# A nanobody against a bacterial PC4 domain protein

The target was a bacterial protein containing the C-terminal domain of transcriptional coactivator p15 (PC4).

Target sequence: MPFEPEKDKLLKEWKCEETGLIVSINQYANGQPKVQIGPRILKKQDGTDRAPAKAGRLSMEDMSWLYDIIDEIRDELAARVRPE

Starting nanobody: QVQLVESGGGLVQAGGTLKLSCAASGSISSIRRMAWYRQAPGKQRELVASIFRSGVIYYADSVKGRFTISKDNAENTLYLRMNSLKPEDTAVYYCKATARVGRSTEDYWGQGTQVTVSS

Backbone model:
Amino acid sequence: MPFEPEKDKLLKEWKCEETGLIVSINQYANGQPKVQIGPRILKKQDGTDRAPAKAGRLSMEDMSWLYDIIDEIRDELAARVRPE
Amino acid sequence: QVQLVESGGGLVQAGGTLKLSCAASGSISSIRRMAWYRQAPGKQRELVASIFRSGVIYYADSVKGRFTISKDNAENTLYLRMNSLKPEDTAVYYCKATARVGRSTEDYWGQGTQVTVSS
Repeated sequence: MPFEPEKDKLLKEWKCEETGLIVSINQYANGQPKVQIGPRILKKQDGTDRAPAKAGRLSMEDMSWLYDIIDEIRDELAARVRPE
Repeated sequence: QVQLVESGGGLVQAGGTLKLSCAASGSISSIRRMAWYRQAPGKQRELVASIFRSGVIYYADSVKGRFTISKDNAENTLYLRMNSLKPEDTAVYYCKATARVGRSTEDYWGQGTQVTVSS
């Protein structure tokens, strides 16, 4: 089955202002919620968003930010995962 | 709860130096990141510099090489030393702390300190 974007629900999102990295929890259709790493969205000088880029390789700034929020991400995912 | 109080703003001639302070109090052990933002009249608030709990430091391109962020953990005070100041650095400067509160991350802001750089 091809990916159907309208079936993908954003449940929660975190953004690193320093690097533009976004981490989110999404649920596709009736599947289990999962963490998405990426895209990156940086600001233009006029304050509007640049086009999304891939997360790619994570910098020290990305890793420091992720380390600081990883417990929250795990807790939010755990709260949404269905029991087996 | 985290409270932040900025100080050290003022009027300075272009090329001058100024040091801002931000004293943090309250639930300070939960702070994971501190940062300086600034807002000039009619512009959006912009990130200037940040320091993570790990010690990793970020600078906006517009201030690299001129500004230095640091933190005194014993005094729970964030600093911004601003060298080679330009008129375009004129803004209200805000301190921000990002802290873990329960299961969430919360941002706390100071009230700001005015920096004015004359030609």

The site was strongly acidic. It included target loop residues E17 and E18 and a helical surface bearing M60, E61, S64, W65, D68, D71, E72 and D75. Both chains are numbered sequentially, with no antibody numbering scheme.

All structures and binding effects described here, however plausible, were computed and not measured. Each mutant was compared with the parent, the best design up to that point, and its replacements were kept only if it became the new parent.

## R103→N

R103→N on the binder sent predicted binding far below that of the parent. R103, in CDR3, had rested against target D75, and the mutant had no reliable bound structure. The loss of that modest contact did not readily explain so large an effect.

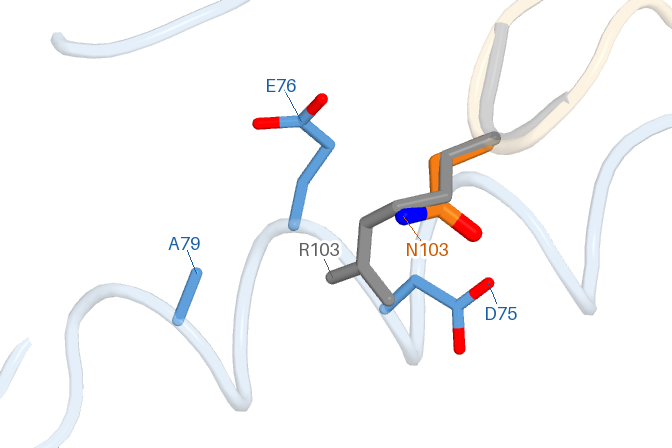
R103→N overlaid on the parent's pose near target D75, E76 and A79, with the old side chain gray, the new one orange and target residues blue. Here and below, any dashes link polar atoms that lie close in one sampled model; the description keeps to bonds found in a majority of the models.

## Y58→H

Y58→H was probably a neutral change. In CDR2, Y58 had lain against target E18. Histidine kept that contact and also packed against and hydrogen-bonded to target E61. The extra bond may have offset the smaller ring, and tyrosine stayed.

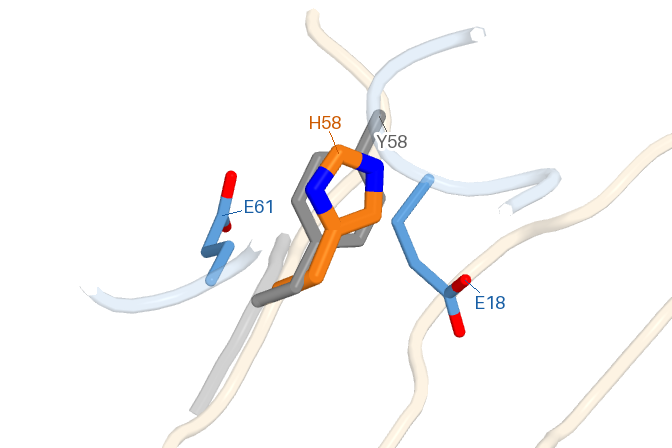
Y58→H beside target E18 and E61.

## R53→Y and T105→K

The form with R53→Y and T105→K was predicted to perform far worse than the parent. R53 in CDR2 had formed a salt bridge with target D68, while T105 in CDR3 had hydrogen-bonded to target E72 through both backbone and side chain. No convincing complex emerged, and either replacement could have been responsible.

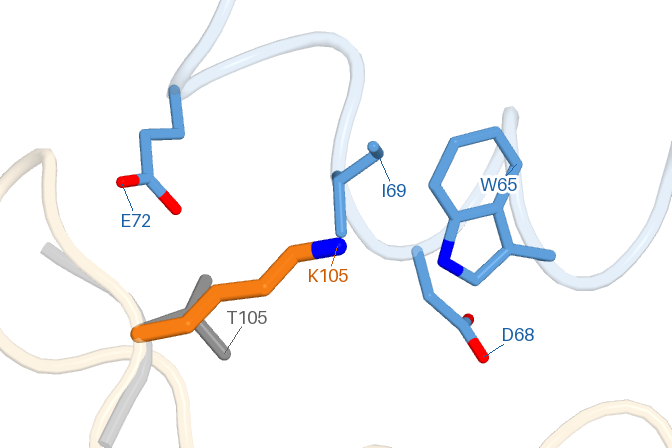
T105→K overlaid on the parent's pose near target W65, D68, I69 and E72.

## F52→I and R53→Y

With F52→I and R53→Y, computed binding fell steeply and the binder could not be placed with confidence. F52 in CDR2 had packed against target E18, S64 and W65, a surface that branched isoleucine might cover less well than a flat ring. However, tyrosine at 53, which could not form the salt bridge to D68, was shared with the previous mutant and was also suspect.

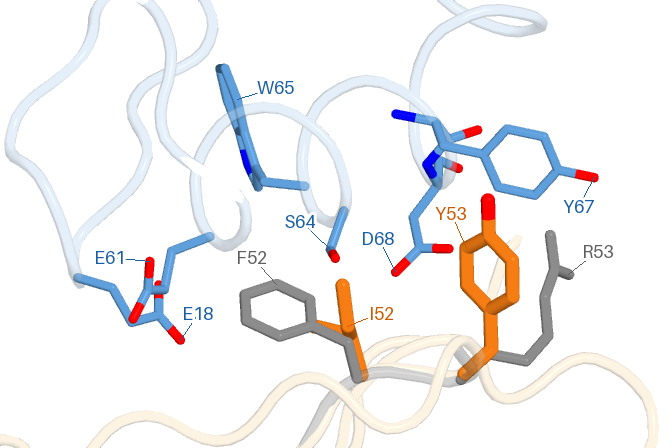
F52→I and R53→Y overlaid on the parent's pose near target E18, S64, W65 and D68.

## R32→N

R32→N probably made a better binder, and this mutant became the parent. In CDR1, R32 had packed on target D68, hydrogen-bonded to its backbone and formed a salt bridge with D71. Asparagine kept only the packing, but salt bridges appeared elsewhere, from binder R33 to target E17 and from binder R103 to target E76. The shorter side chain may have let the loops settle differently.

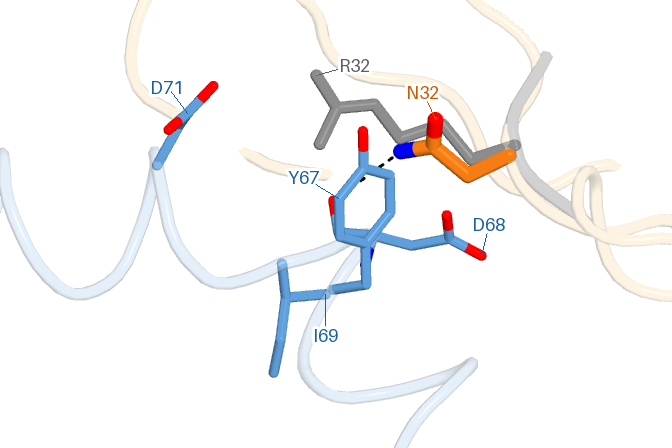
R32→N beside target Y67, D68, I69 and D71.

## Y58→R

Against the target, the Y58→R form was expected to do far worse than the parent. Tyrosine had packed on target E18, whereas arginine yielded no dependable pose despite the nearby glutamates. Since histidine had been tolerated, the position appeared to need a ring more than a positive charge.

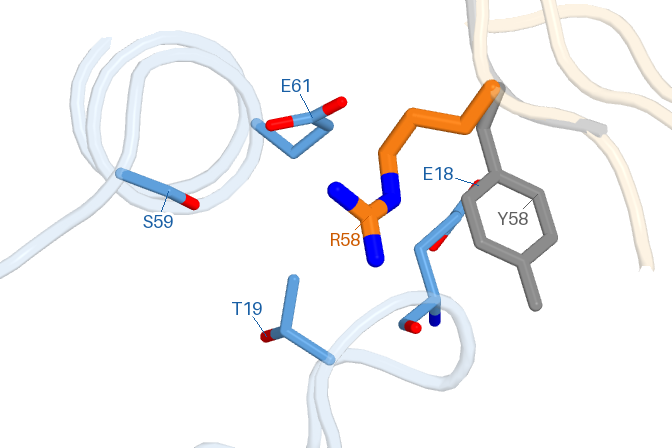
Y58→R overlaid on the parent's pose near target E18, T19, S59 and E61.

## S50→T and R53→G

S50→T with R53→G, both in CDR2, raised predicted binding, and the pair was carried forward. Threonine preserved the serine's hydrogen bond to target E18 and added packing. R53 had only grazed target D68 in this parent, whereas glycine hydrogen-bonded to it through its own backbone, perhaps because the loop could approach more closely. Binder F52 also reached target E61, although binder R33 and K96 lost their salt bridges to E17. The gain could not be assigned to either replacement alone.

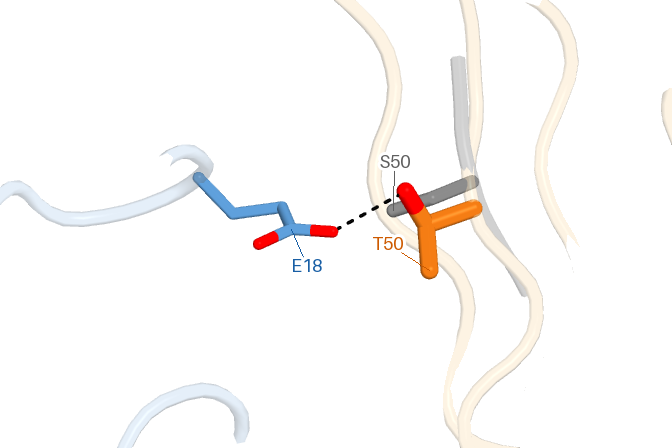
S50→T beside target E18.

## F52→Y, G53→L and V56→I

The mutant with F52→Y, G53→L and V56→I was probably a far worse binder, and its placement was uncertain. In the parent, F52 and V56 had together covered target E18, M60, E61, S64 and W65, and the G53 backbone had bonded to D68. Every replacement added bulk to CDR2, suggesting crowding, though none was tested singly.

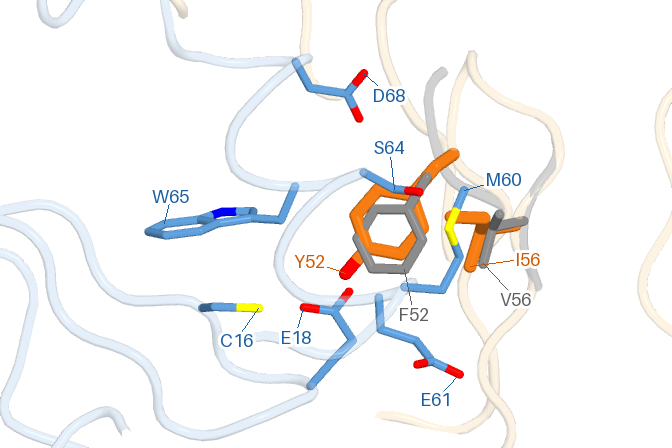
F52→Y and V56→I overlaid on the parent's pose near target E18, M60, E61, S64 and W65.

## Y58→G

The Y58→G form performed far below the parent in the prediction. The tyrosine's packing on target E18 disappeared, and glycine only brushed E61. This single replacement strengthened the inference that the ring at 58 supplied an important contact surface.

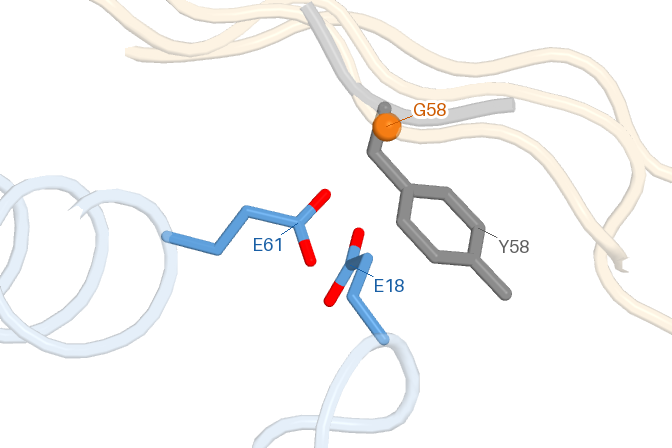
Y58→G beside target E18 and E61.

## R33→I, S104→Y and T105→K

Together, R33→I, S104→Y and T105→K sharply lowered modelled binding and left no credible complex. In this parent, R33 of CDR1 had lain at the edge of contact with target W65 and D68, and S104 of CDR3 with E72. T105 had hydrogen-bonded to E72, making its replacement a plausible cause, although the other changes could have disturbed the loops.

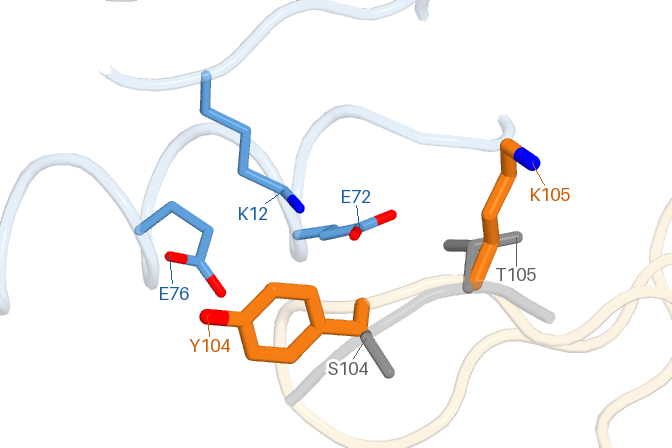
S104→Y and T105→K overlaid on the parent's pose near target K12, E72 and E76.

## N32→W, F52→Y and T105→R

N32→W, F52→Y and T105→R probably gave a much poorer binder, for which no trustworthy pose was found. N32 had by then gained a hydrogen bond to the backbone of target D68, F52 had packed against W65 and its neighbors, and T105 had bonded to E72. Larger side chains may not have fitted these close contacts, but their separate effects were unknown.

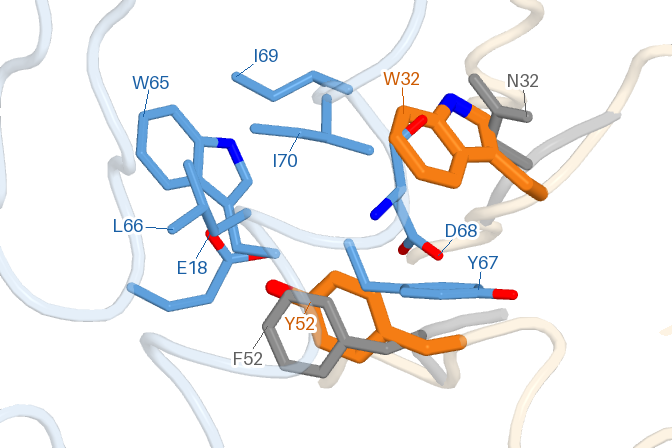
F52→Y and N32→W overlaid on the parent's pose near target E18, W65, Y67, D68 and I69.

## R100→N and S104→G

The form carrying R100→N and S104→G was predicted to fall well short of the parent, and it lacked a reliable pose. R100 in CDR3 had packed on target E72 and formed a salt bridge with D75, while S104 had scarcely met E72. Asparagine lacked the arginine's reach and charge, and glycine may also have loosened the loop.

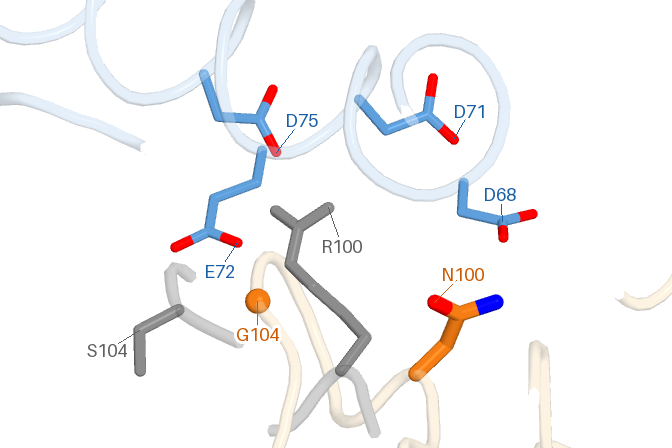
R100→N and S104→G near target D68, D71, E72 and D75.

## N32→L, G53→T and Y58→V

With N32→L, G53→T and Y58→V, predicted binding was far down on the parent. Leucine still packed on target D68 but lost the hydrogen bond to its backbone. Threonine, in place of glycine, also hydrogen-bonded to D68. Valine touched target E18 and E61, while binder F52 lost contact with E61. Much of the interface thus survived, and the missing amide at 32 or ring at 58 may have mattered more than the contacts suggested.

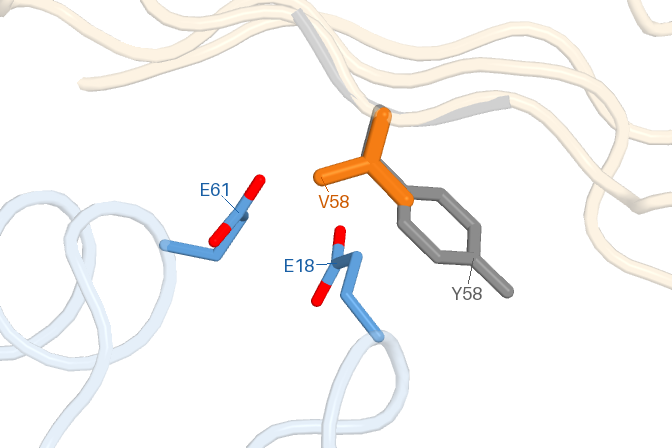
Y58→V beside target E18 and E61.

## T50→S, Y58→W and R103→S

The mutant with T50→S, Y58→W and R103→S was probably a better binder and became the parent. The restored S50 kept the hydrogen bond to target E18 without the threonine's packing. Tryptophan retained the tyrosine's contact with E18, added a hydrogen bond to its backbone and extended onto E61.

R103 had formed a salt bridge with target E76 but had also sat near the like charge of target R80. Serine gave up both and only skimmed E72 and D75. The broader ring and the relief of repulsion were both plausible contributors, though neither was isolated. Arginine was evidently not indispensable at 103, which left the R103→N result unexplained.

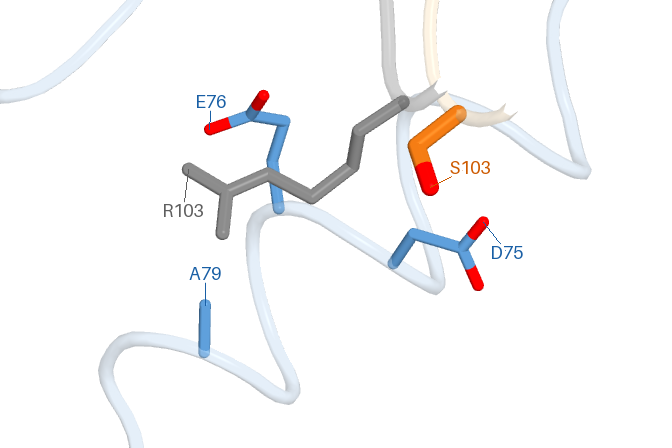
R103→S near target D75, E76 and A79.

## S50→R and R100→Q

Against the target, the form with S50→R and R100→Q was computed to perform far worse than the parent, with no secure placement. S50 had hydrogen-bonded to target E18 in a space perhaps too small for arginine. R100 had formed salt bridges with target D71 and D75, despite the nearby target R74, and neutral glutamine could not reproduce them.

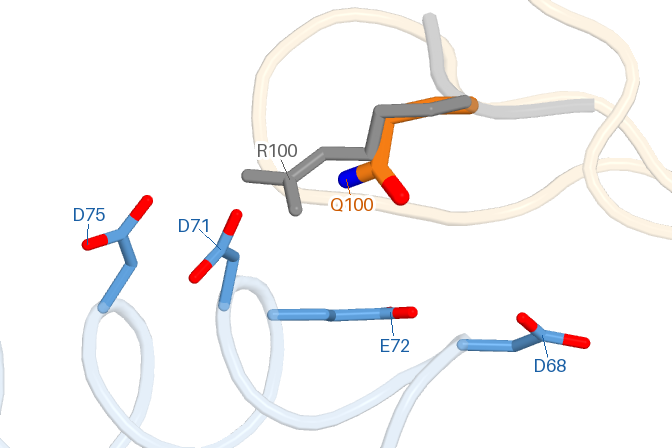
R100→Q near target D68, D71, E72 and D75.

## N32→R, S54→T and R100→P

N32→R, S54→T and R100→P drove expected binding far below the parent's, and the pose became uncertain. N32 had bonded to the backbone of target D68, and S54 in CDR2 to target S64. Arginine at 32 had been accommodated in the starting design, and threonine retained a hydroxyl. Proline was therefore the likeliest cause, since it removed the charge facing D71 and D75 and constrained CDR3.

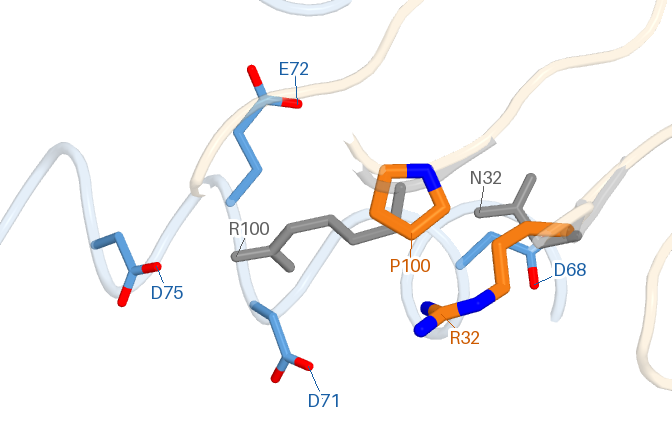
R100→P and N32→R overlaid on the parent's pose near target D68, D71, E72 and D75.

## S50→D

S50→D probably made a far worse binder, and no convincing complex was obtained. The serine hydroxyl had hydrogen-bonded to target E18. Aspartate would have set a carboxylate against that glutamate, most likely turning attraction into repulsion.

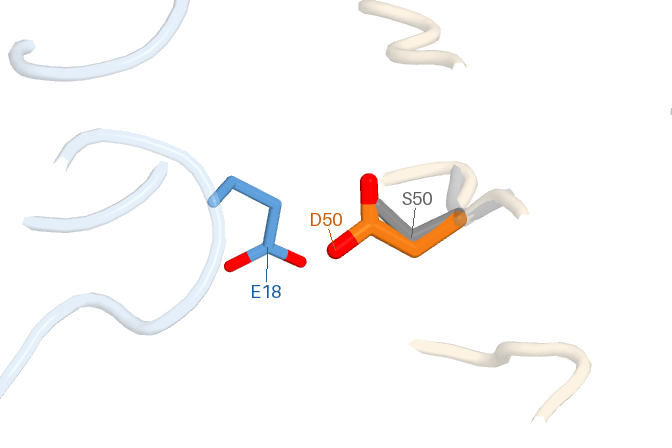
S50→D overlaid on the parent's pose beside target E18.

## S50→I and T105→S

The form with S50→I and T105→S fared far worse than the parent in the prediction and had no dependable pose. Isoleucine could not supply the serine's hydrogen bond to target E18. Serine at 105 could in principle have kept the threonine's bonding to E72, so position 50 was the more likely cause, though this was not separately tested.

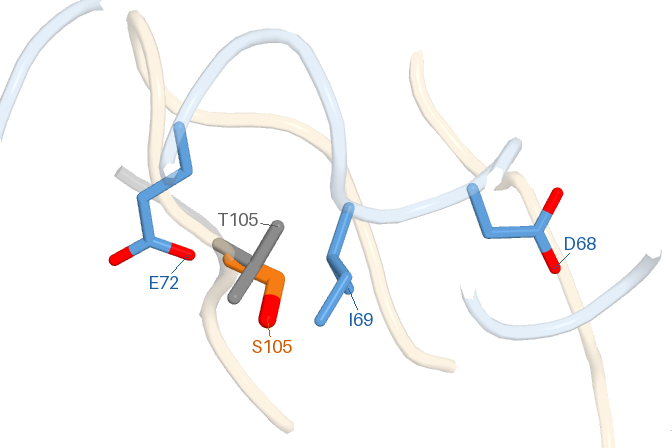
T105→S overlaid on the parent's pose near target D68, I69 and E72.

## What the target favored

The best design differed from the start by R32→N, R53→G, Y58→W and R103→S. It was predicted to bind far better, and its modelled interface was of moderate confidence.

Final sequence: QVQLVESGGGLVQAGGTLKLSCAASGSISSINRMAWYRQAPGKQRELVASIFGSGVIWYADSVKGRFTISKDNAENTLYLRMNSLKPEDTAVYYCKATARVGSSTEDYWGQGTQVTVSS

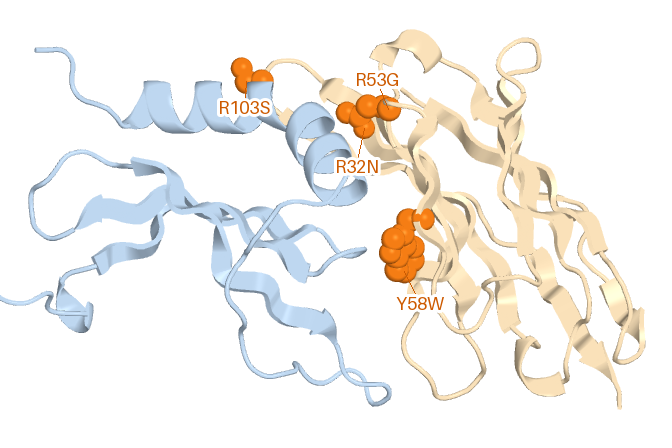
The final complex, with the target pale blue, the binder pale orange and side chains that differ from the start shown as orange spheres.

The predictions favored a close fit around target E18, with a small hydroxyl side chain at binder position 50 and an aromatic ring at 58, tryptophan in the best design. Binder R33 formed a salt bridge with E18, while framework residues Y37 and L47, which were never varied, lay against the same target loop.

Along the helical surface, the favored binder had F52 and V56 packing around target E61 and S64, S54 bonding to S64, and asparagine at 32 and glycine at 53 meeting D68. In CDR3, it kept R100 opposite D71 and D75, and T105 bonded to E72. Support for F52, S54, V56, R100 and T105 came only from their contacts and from mutants with several replacements.

The predictions argued against an acid at 50, a non-aromatic residue at 58 and asparagine at 103. Less directly, they disfavored added bulk at 50, 52 and 53, loss of the charge at 100, and long basic side chains at 105. Although the site was acidic, the best design had shed three arginines, so the models favored positive charge at selected positions, supported by aromatic packing and short polar side chains.